Researcher: The target is an alpha/beta hydrolase family protein from Amnibacterium: MKVVQRGSNDPDAMFAVVLPGSGYPALAPVLHWPARLLAAAGWRLAVVSWTPETEGGSDPVAFVRSALQQAAGGDVPDLLVAKSLGTLAAPWAAEQDVPGVWLTPLLGEAPVLAALRTMDERSIAVGGSADRLWRSGALDGAEIEVLEVPGADHALELPDWRASLAAQAQVFERLAEHLGG

The starting binder is a 66-residue minibinder: GWTAAEKELLLASSLLVFSLRRKGKISEETFQKIHEILERTKASDYPPTPVTEEEKKILNEFLAKN

Structure prediction before any mutation:
């Protein structure tokens, strides 16, 4: 896996780690635009790039945790921004009391769901109601903020790409509000 | 920074190019052409690198064909 440093060079800046999906890289919009919001707000970012099918071995949780730890470089991040496979970091984040932006989280993974249900309003989960790996209602009653995108799939896309553009722009507006932007 | 029009152009282009890639509906040559523009503009983090007029033409033609 590779790590690219982005945003502020100030070691005292707020620090985020960005964890991609299996086939959804950090340059793709659902990750890229939240990362740009943070960079514009003066955050320091460690952005992960990986090939899980060749690097991941038989234990994807251990793979994601190891990649996160390498990217953090001995620091504890102030925030995780994680997409799909990257959301396997959620139990670590809950254990460390690190908030996250959880994009299309793997709510069918019991440890992920349990972790997200322990989090508070510093964290937000975003998923599509047509995403088979999302579970509408599974975070009801929890303190974590939830944004469900009607009709969106695991890429937060609708069938029409212009409708997808409008929906994702609204997600980014909500994330800007959540992050204090 | 980018103008509102530049932000919309870049967001639309990134959404469409990665969507077509996931669906197997874009040639490698076309994907790399768009991806290089997105990478070049990303490389500046903040302040963002301006989108050149040639790049705007390429991206607008890409969007128009899809």
């Amino acid at each position: 896996m590779k790590v690219v440093q982005r945003g502020s060079n100030d070691p005292d800046a707020m620090f985020a780690v960005v964890l991609p999906g299996s086939g959804y890289p950090a340059l793709a919009p659902v990750l890229h635009w939240p990362a740009r919001l943070l960079a514009a707000a003066g955050w320091r970012l460690a952005v992960v790039s990986w090939t899980p099918e060749t690097e991941g071995g038989s234990d994807p949780v251990a793979f994601v945790r190891s990649a996160l730890q390498q990217a953090a470089g001995g620091d504890v991040p102030d925030l995780l921004v994680a997409k799909s496979l990257g959301t396997l970091a959620a139990p670590w984040a809950a254990e460390q009391d690190v908030p996250g932006v959880w994009l299309t989280p793997l709510l069918g993974e019991a440890p992920v769901l349990a972790a997200l249900r322990t989090m508070d309003e510093r964290s937000i989960a975003v998923g599509g109601s047509a995403d088979r790996l999302w579970r509408s209602g599974a975070l009801d009653g929890a303190e974590i903020e939830v944004l469900e995108v009607p009709g969106a799939d695991h890429a937060l896309e609708l069938p029409d790409w212009r409708a997808s553009l409008a929906a994702q722009a609204q997600v980014f507006e909500r994330l800007a509000e959540h992050l204090g932007g | 920074g980018w103008t509102a029009a530049e932000k919309e152009l870049l967001l639309a282009s990134s959404l469409l190019v990665f969507s077509l890639r996931r669906k197997g509906k874009i040639s490698e040559e076309t994907f790399q052409k768009i991806h290089e523009i997105l990478e070049r503009t990303k490389a500046s983090d903040y302040p963002p690198t301006p989108v050149t007029e040639e790049e705007k033409k390429i991206l607008n033609e890409f969007l128009a064909k899809n």

Where do they meet?

Modeller: The binder's first helix lies across a largely nonpolar target surface that includes Pro25, Leu27, Trp33, Trp161 and Leu165, with charged Glu157, Arg6 and Arg36 nearby. All structures and outcomes here, however plausible, are computed rather than measured.

Researcher: If Phe18→Leu goes into the binder, is the complex more or less stable?

Modeller: Much less stable, by prediction. Phe18, in the first helix, rests on the target's Pro25, Leu27 and Ala28, and the variant has no reliable placement. Leucine probably cannot cover that loop as a flat ring does.

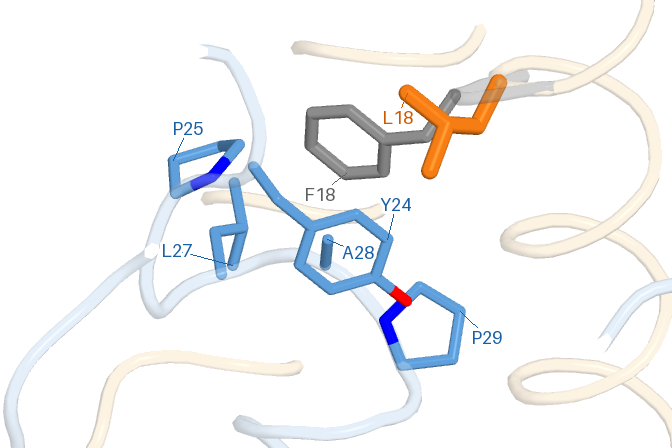
Phe18→Leu beside target Pro25, Leu27 and Ala28, with the old side chain gray, the new one orange and target residues blue. These views use one predicted model apiece and draw its polar contacts as dashes; the description keeps to bonds found in a majority of the models.

Researcher: Would Leu15→Ser + Asp45→Tyr be a step backward?

Modeller: Yes, predicted binding worsens sharply. Leu15 lies against the target's Ser164, Leu165 and Gln168, while loop residue Asp45 forms a salt bridge with target Arg6. The variant cannot be placed with confidence, and either lost bulk or lost charge could be responsible.

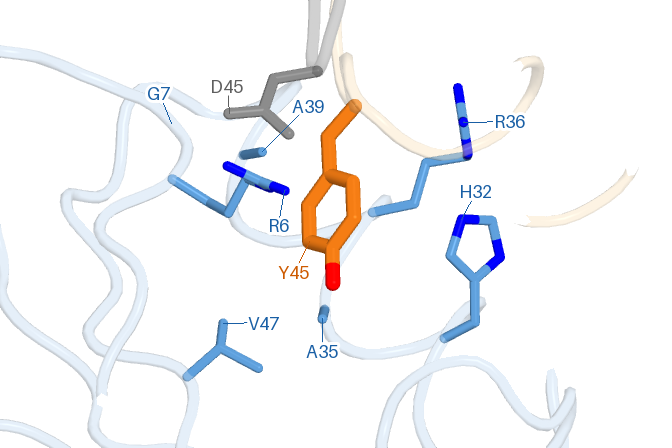
Asp45→Tyr near target Arg6, Gly7 and Arg36.

Researcher: True or false: Leu16→Met + Lys42→Glu binds about as well as the working design?

Modeller: True, as modelled. Met16 keeps leucine's contact with target Trp161. In the second helix, Lys42 only grazes the target's Arg6, Leu27 and His32, whereas Glu42 settles against them and pairs with Arg6. Binder Leu63 loses Trp161, so gains and losses may cancel. The starting design stays.

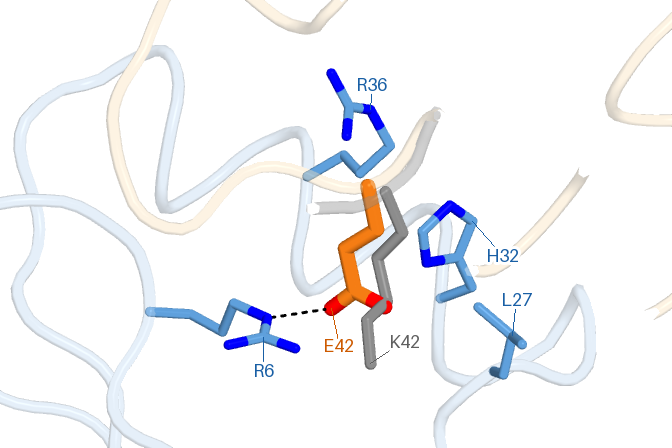
Lys42→Glu among target Arg6, Leu27 and His32.

Researcher: What does Ala43→Gly do to the complex's stability?

Modeller: Predicted stability rises, and this becomes the working design. Neither residue, at the end of the second helix, touches the target steadily, so the contacts don't explain the gain.

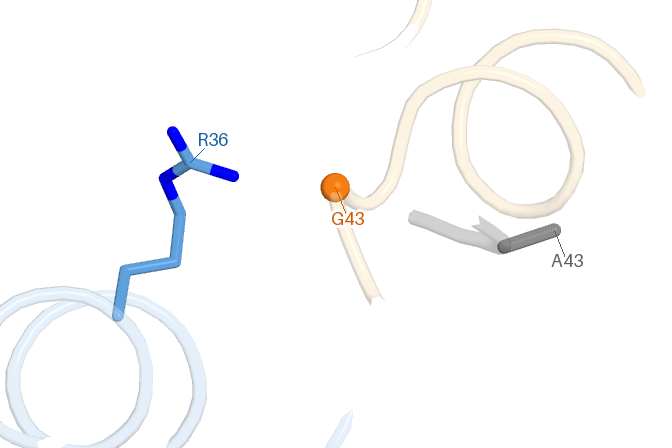
Ala43→Gly near target Arg36, with the old binder laid onto the new pose.

Researcher: Is Phe18→Tyr + Lys42→Arg a setback?

Modeller: Yes, a large predicted one. Tyr18 keeps the ring's partners, and Arg42 adds target His32 to lysine's Leu27 contact. However, binder Leu15 loses target Pro29, binder His35 loses Leu27, and binder Lys7 approaches the like-charged target Arg36. The hydroxyl may suit that nonpolar loop poorly, but the substitutions aren't separated.

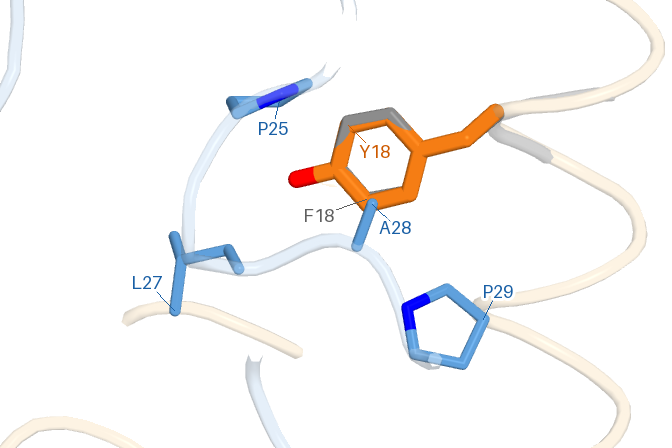
Phe18→Tyr against target Pro25, Leu27 and Ala28.

Researcher: Leu11→Phe and the working design bind about equally. True or false?

Modeller: True, in the predictions. Leu11, in the first helix, touches the target's Trp33, Leu165 and Phe172, and the ring also reaches Pro29, Gln168 and Ala169. The wider contact brings no clear benefit, so it isn't kept.

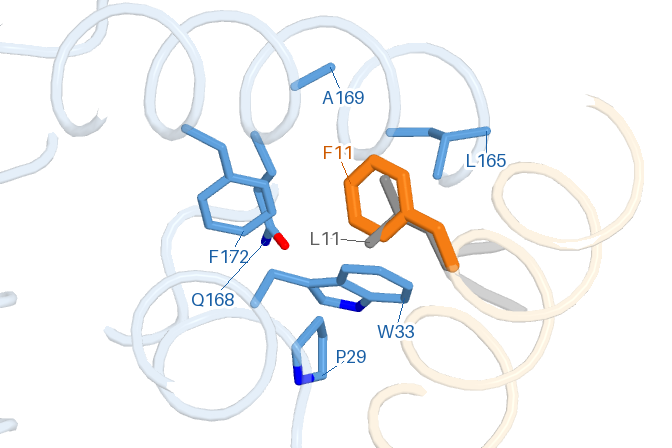
Leu11→Phe among target Trp33, Leu165 and Phe172.

Researcher: With Ala12→Gly + Tyr46→Lys, is the complex more or less stable?

Modeller: Far less stable, as computed, and the binder sits differently. First-helix Ala12 touches target Leu165 and loop residue Tyr46 touches target Ala40, but neither replacement holds a steady contact. Glycine may also loosen the helix.

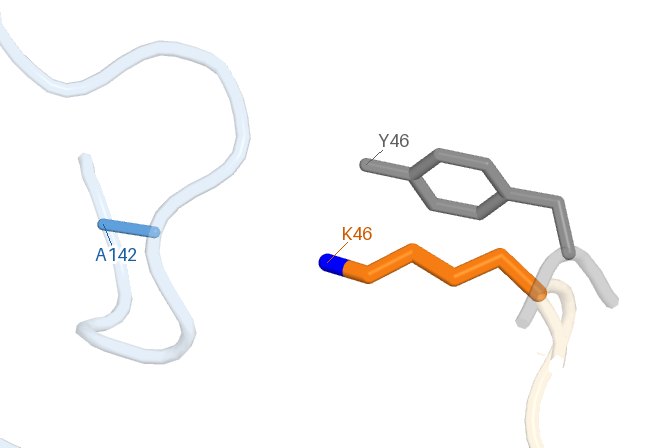
Tyr46→Lys near target Ala142, with the old binder laid onto the new pose.

Researcher: Would Ser19→Gly set the binder back?

Modeller: Yes, predicted binding falls steeply. Ser19 hydrogen-bonds from the first helix to target Glu157, which glycine merely brushes. Binder Lys42 gains a backbone hydrogen bond to target Arg6, but binder Leu15 and Arg22 lose target Pro29 and Tyr24 respectively. The hydroxyl probably helps position the helix.

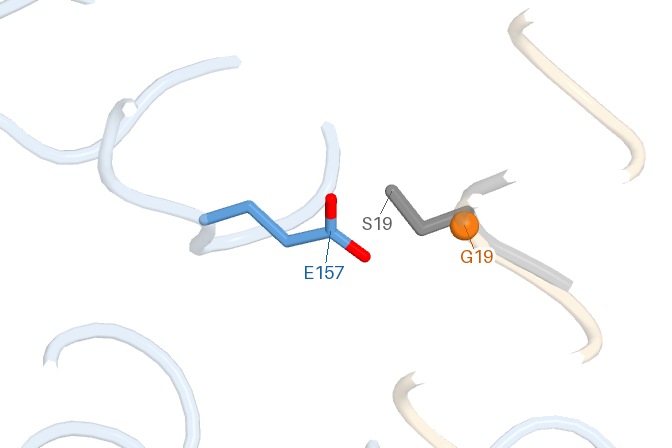
Ser19→Gly beside target Glu157.

Researcher: True or false: Leu16→Gln + Leu38→Ala roughly matches the working design?

Modeller: False; it is predicted to bind far worse, with no dependable pose. Leu16 covers target Trp161, and second-helix Leu38 meets target Leu27. Making one polar and shortening the other plausibly strips nonpolar contact from both places.

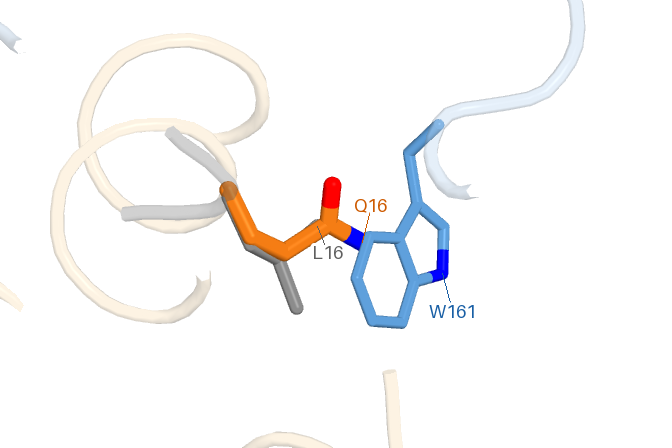
Leu16→Gln beside target Trp161, with the variant laid onto the earlier design's pose.

Researcher: Does Ser44→Asp make the complex more or less stable?

Modeller: It is about equally stable in the model, and isn't kept. Loop residue Ser44 has no steady partner, while aspartate forms a salt bridge with target Arg6. Binder Leu15 loses target Pro29, and an exposed charge pair may be worth little.

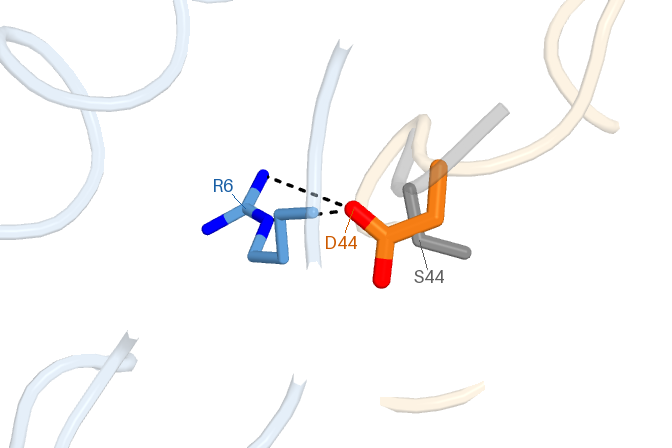
Ser44→Asp beside target Arg6.

Researcher: Would Phe18→Trp + Asn66→Ser be a step backward?

Modeller: Yes, a long one by prediction. Trp18 trades target Leu27 for Pro29, and the binder's Leu15, Arg22 and Leu38 each lose a contact. At the chain's end, Ser66 only skims target Trp161, where Asn66 makes a backbone hydrogen bond. The larger ring may shift the helix, though either substitution could contribute.

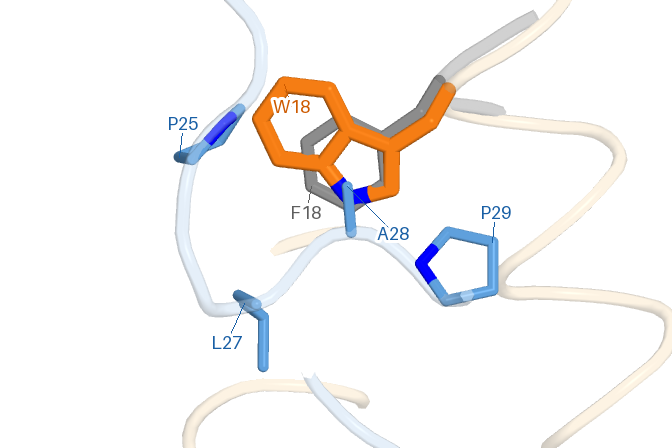
Phe18→Trp against target Pro25, Ala28 and Pro29.

Researcher: Arg22→Trp binds about as well as the working design. True or false?

Modeller: False; predicted binding is much worse, and the placement becomes uncertain. Arg22, late in the first helix, leans on target Tyr24 and forms a salt bridge with target Glu157. Tryptophan offers bulk without charge, which probably forfeits that anchor.

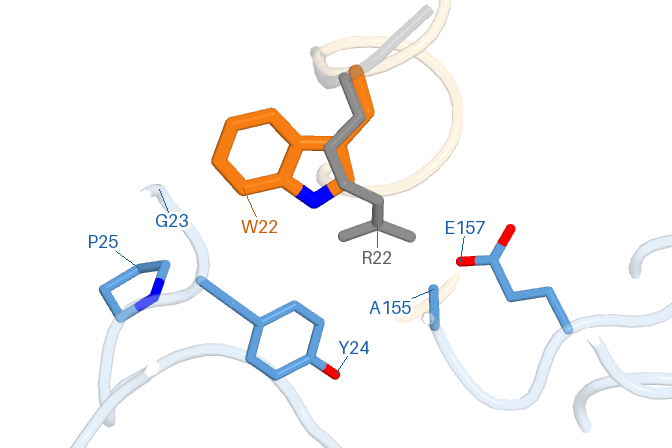
Arg22→Trp near target Tyr24 and Glu157.

Researcher: If Tyr46→Trp goes in, how does stability change?

Modeller: Hardly at all, as computed, so tyrosine stays. Both rings rest on target Ala40, although binder Leu15 loses target Pro29. This loop position seems to accept either aromatic.

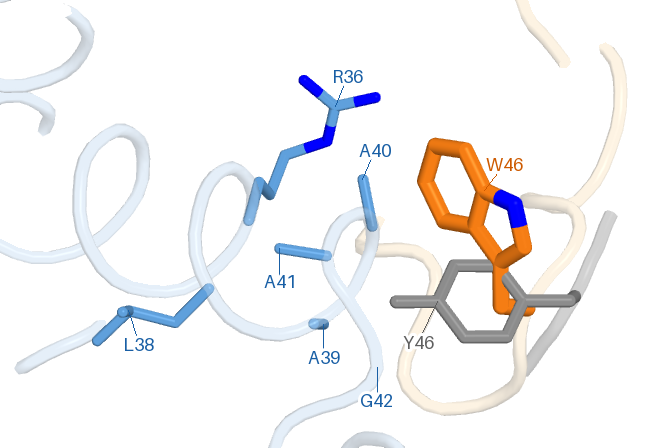
Tyr46→Trp near target Arg36, Ala39 and Ala40.

Researcher: Is Trp2→Asp + Ser14→Ile a step backward?

Modeller: Yes, predicted binding worsens. Trp2, in the opening loop, lies against the target's Trp33 and Arg36, while Asp2 offers only a salt bridge to Arg36. First-helix Ser14 scarcely reaches the target, whereas Ile14 meets its Leu27, Ala28, Pro29 and His32. Binder Arg22 also loses target Tyr24. Losing the large ring may outweigh the gains, or isoleucine may crowd the interface.

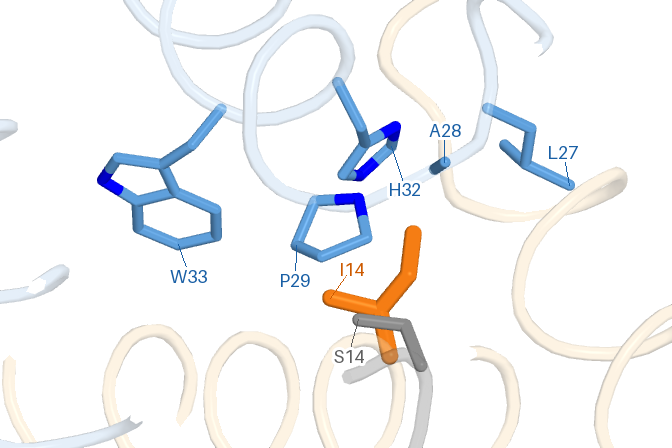
Ser14→Ile beside target Leu27, Ala28, Pro29 and His32.

Researcher: True or false: Ser19→Lys + Glu39→Leu leaves binding about level?

Modeller: False; it is expected to bind far worse, and no trustworthy pose emerges. Second-helix Glu39 is only lightly in touch with target Leu27, so suspicion falls on losing Ser19's hydrogen bond to target Glu157. Lysine has a complementary charge but may be too long.

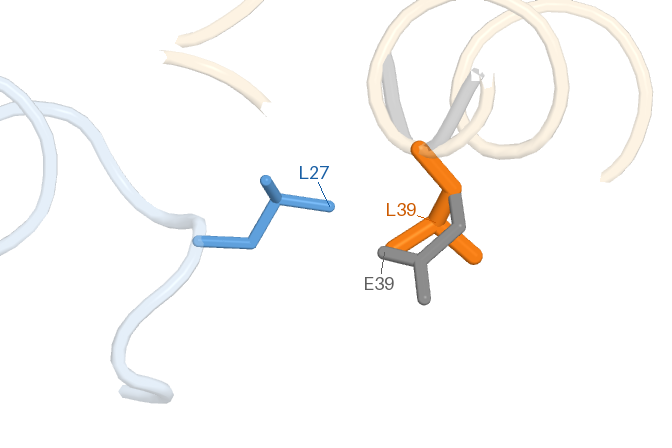
Glu39→Leu near target Leu27, with the variant laid onto the earlier design's pose.

Researcher: Is the complex more or less stable with Leu16→Phe?

Modeller: Much less stable in the prediction, with no convincing placement. Leucine and, in a paired substitution, methionine both fit against target Trp161. A rigid ring may be too bulky there.

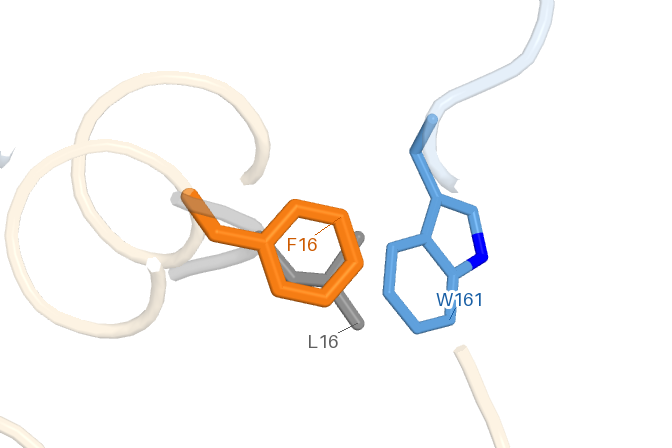
Leu16→Phe beside target Trp161, with the variant laid onto the earlier design's pose.

Researcher: Would Glu8→Leu + Lys42→Leu be a step backward?

Modeller: No, a predicted step forward, and both join the working design. First-helix Glu8 has no steady contact, but Leu8 reaches target Leu165. Lys42 touches target Leu27, while Leu42 lies against His32 and Trp33. Binder Gly43 gains a backbone hydrogen bond to target Arg6, though binder Leu38 loses Leu27. Covering more nonpolar surface probably helps, but neither leucine can be credited alone.

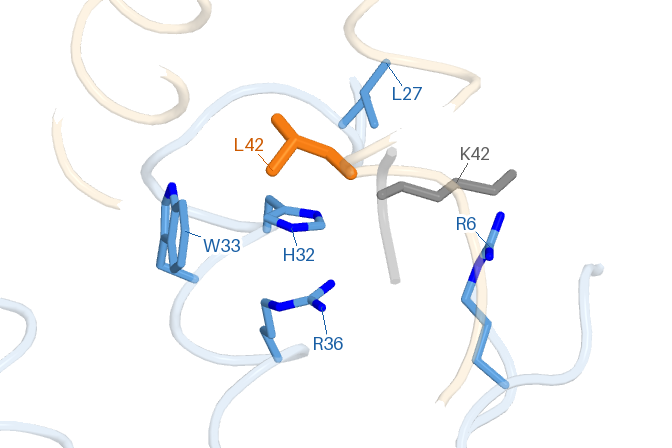
Lys42→Leu near target Leu27, His32 and Trp33.

Researcher: On this background, Leu11→Phe binds about as well as the working design. True or false?

Modeller: False; it is predicted to bind better and is kept. The ring again adds the target's Pro29, Gln168 and Ala169 to leucine's partners, while binder Leu15 loses Gln168. Phe11 has the same partners as in the earlier round, so they don't explain the difference. Perhaps Leu8 and Leu42, touching Leu165 and Trp33, now help enclose it.

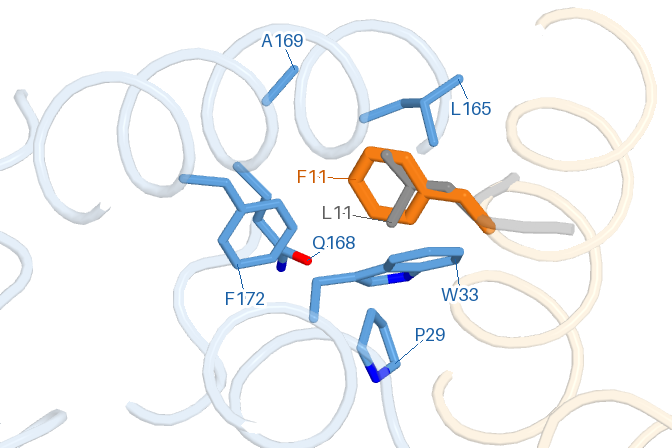
Leu11→Phe among target Pro29, Trp33, Leu165 and Phe172.

Researcher: Which design is best overall?

Modeller: The one carrying Glu8→Leu + Leu11→Phe + Lys42→Leu + Ala43→Gly: GWTAAEKLLLFASSLLVFSLRRKGKISEETFQKIHEILERTLGSDYPPTPVTEEEKKILNEFLAKN

Its predicted binding is far better than the starting binder's, and its interface is modelled with confidence.

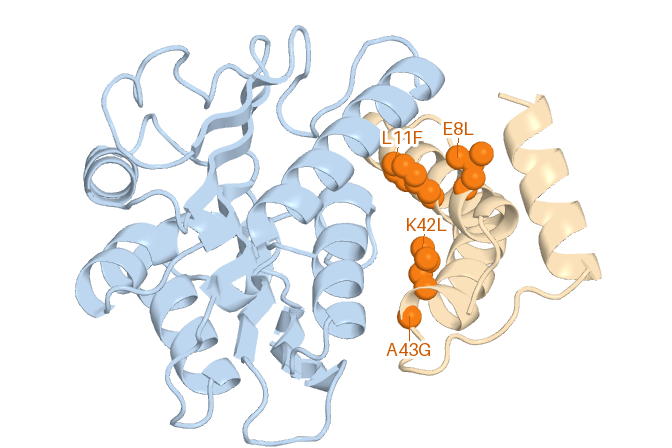
The whole final complex, with the target pale blue, the binder pale orange and side chains that differ from the start as orange spheres.

Researcher: What does this target want from a binder?

Modeller: The predictions favor a first helix with a closely fitted nonpolar face. That means binder Phe18 on the target's Pro25, Leu27 and Ala28, a leucine-like side chain at 16 against target Trp161, and binder Leu8, Phe11, Ala12 and Leu15 around target Leu165. Phe11 shows its benefit only with Leu8 and Leu42 present. Target Glu157 is best served by the binder's small Ser19 and positive Arg22.

Beyond that helix, they favor binder Leu42 against target His32 and Trp33, glycine at 43, and aromatics at 2 and 46, though the evidence for needing those rings comes from paired substitutions.

They argue against resizing Phe18, putting a ring at 16, or giving up the bonds to Glu157. Extra salt bridges to target Arg6 bring no clear predicted gain, so close nonpolar fit looks more promising than added charge.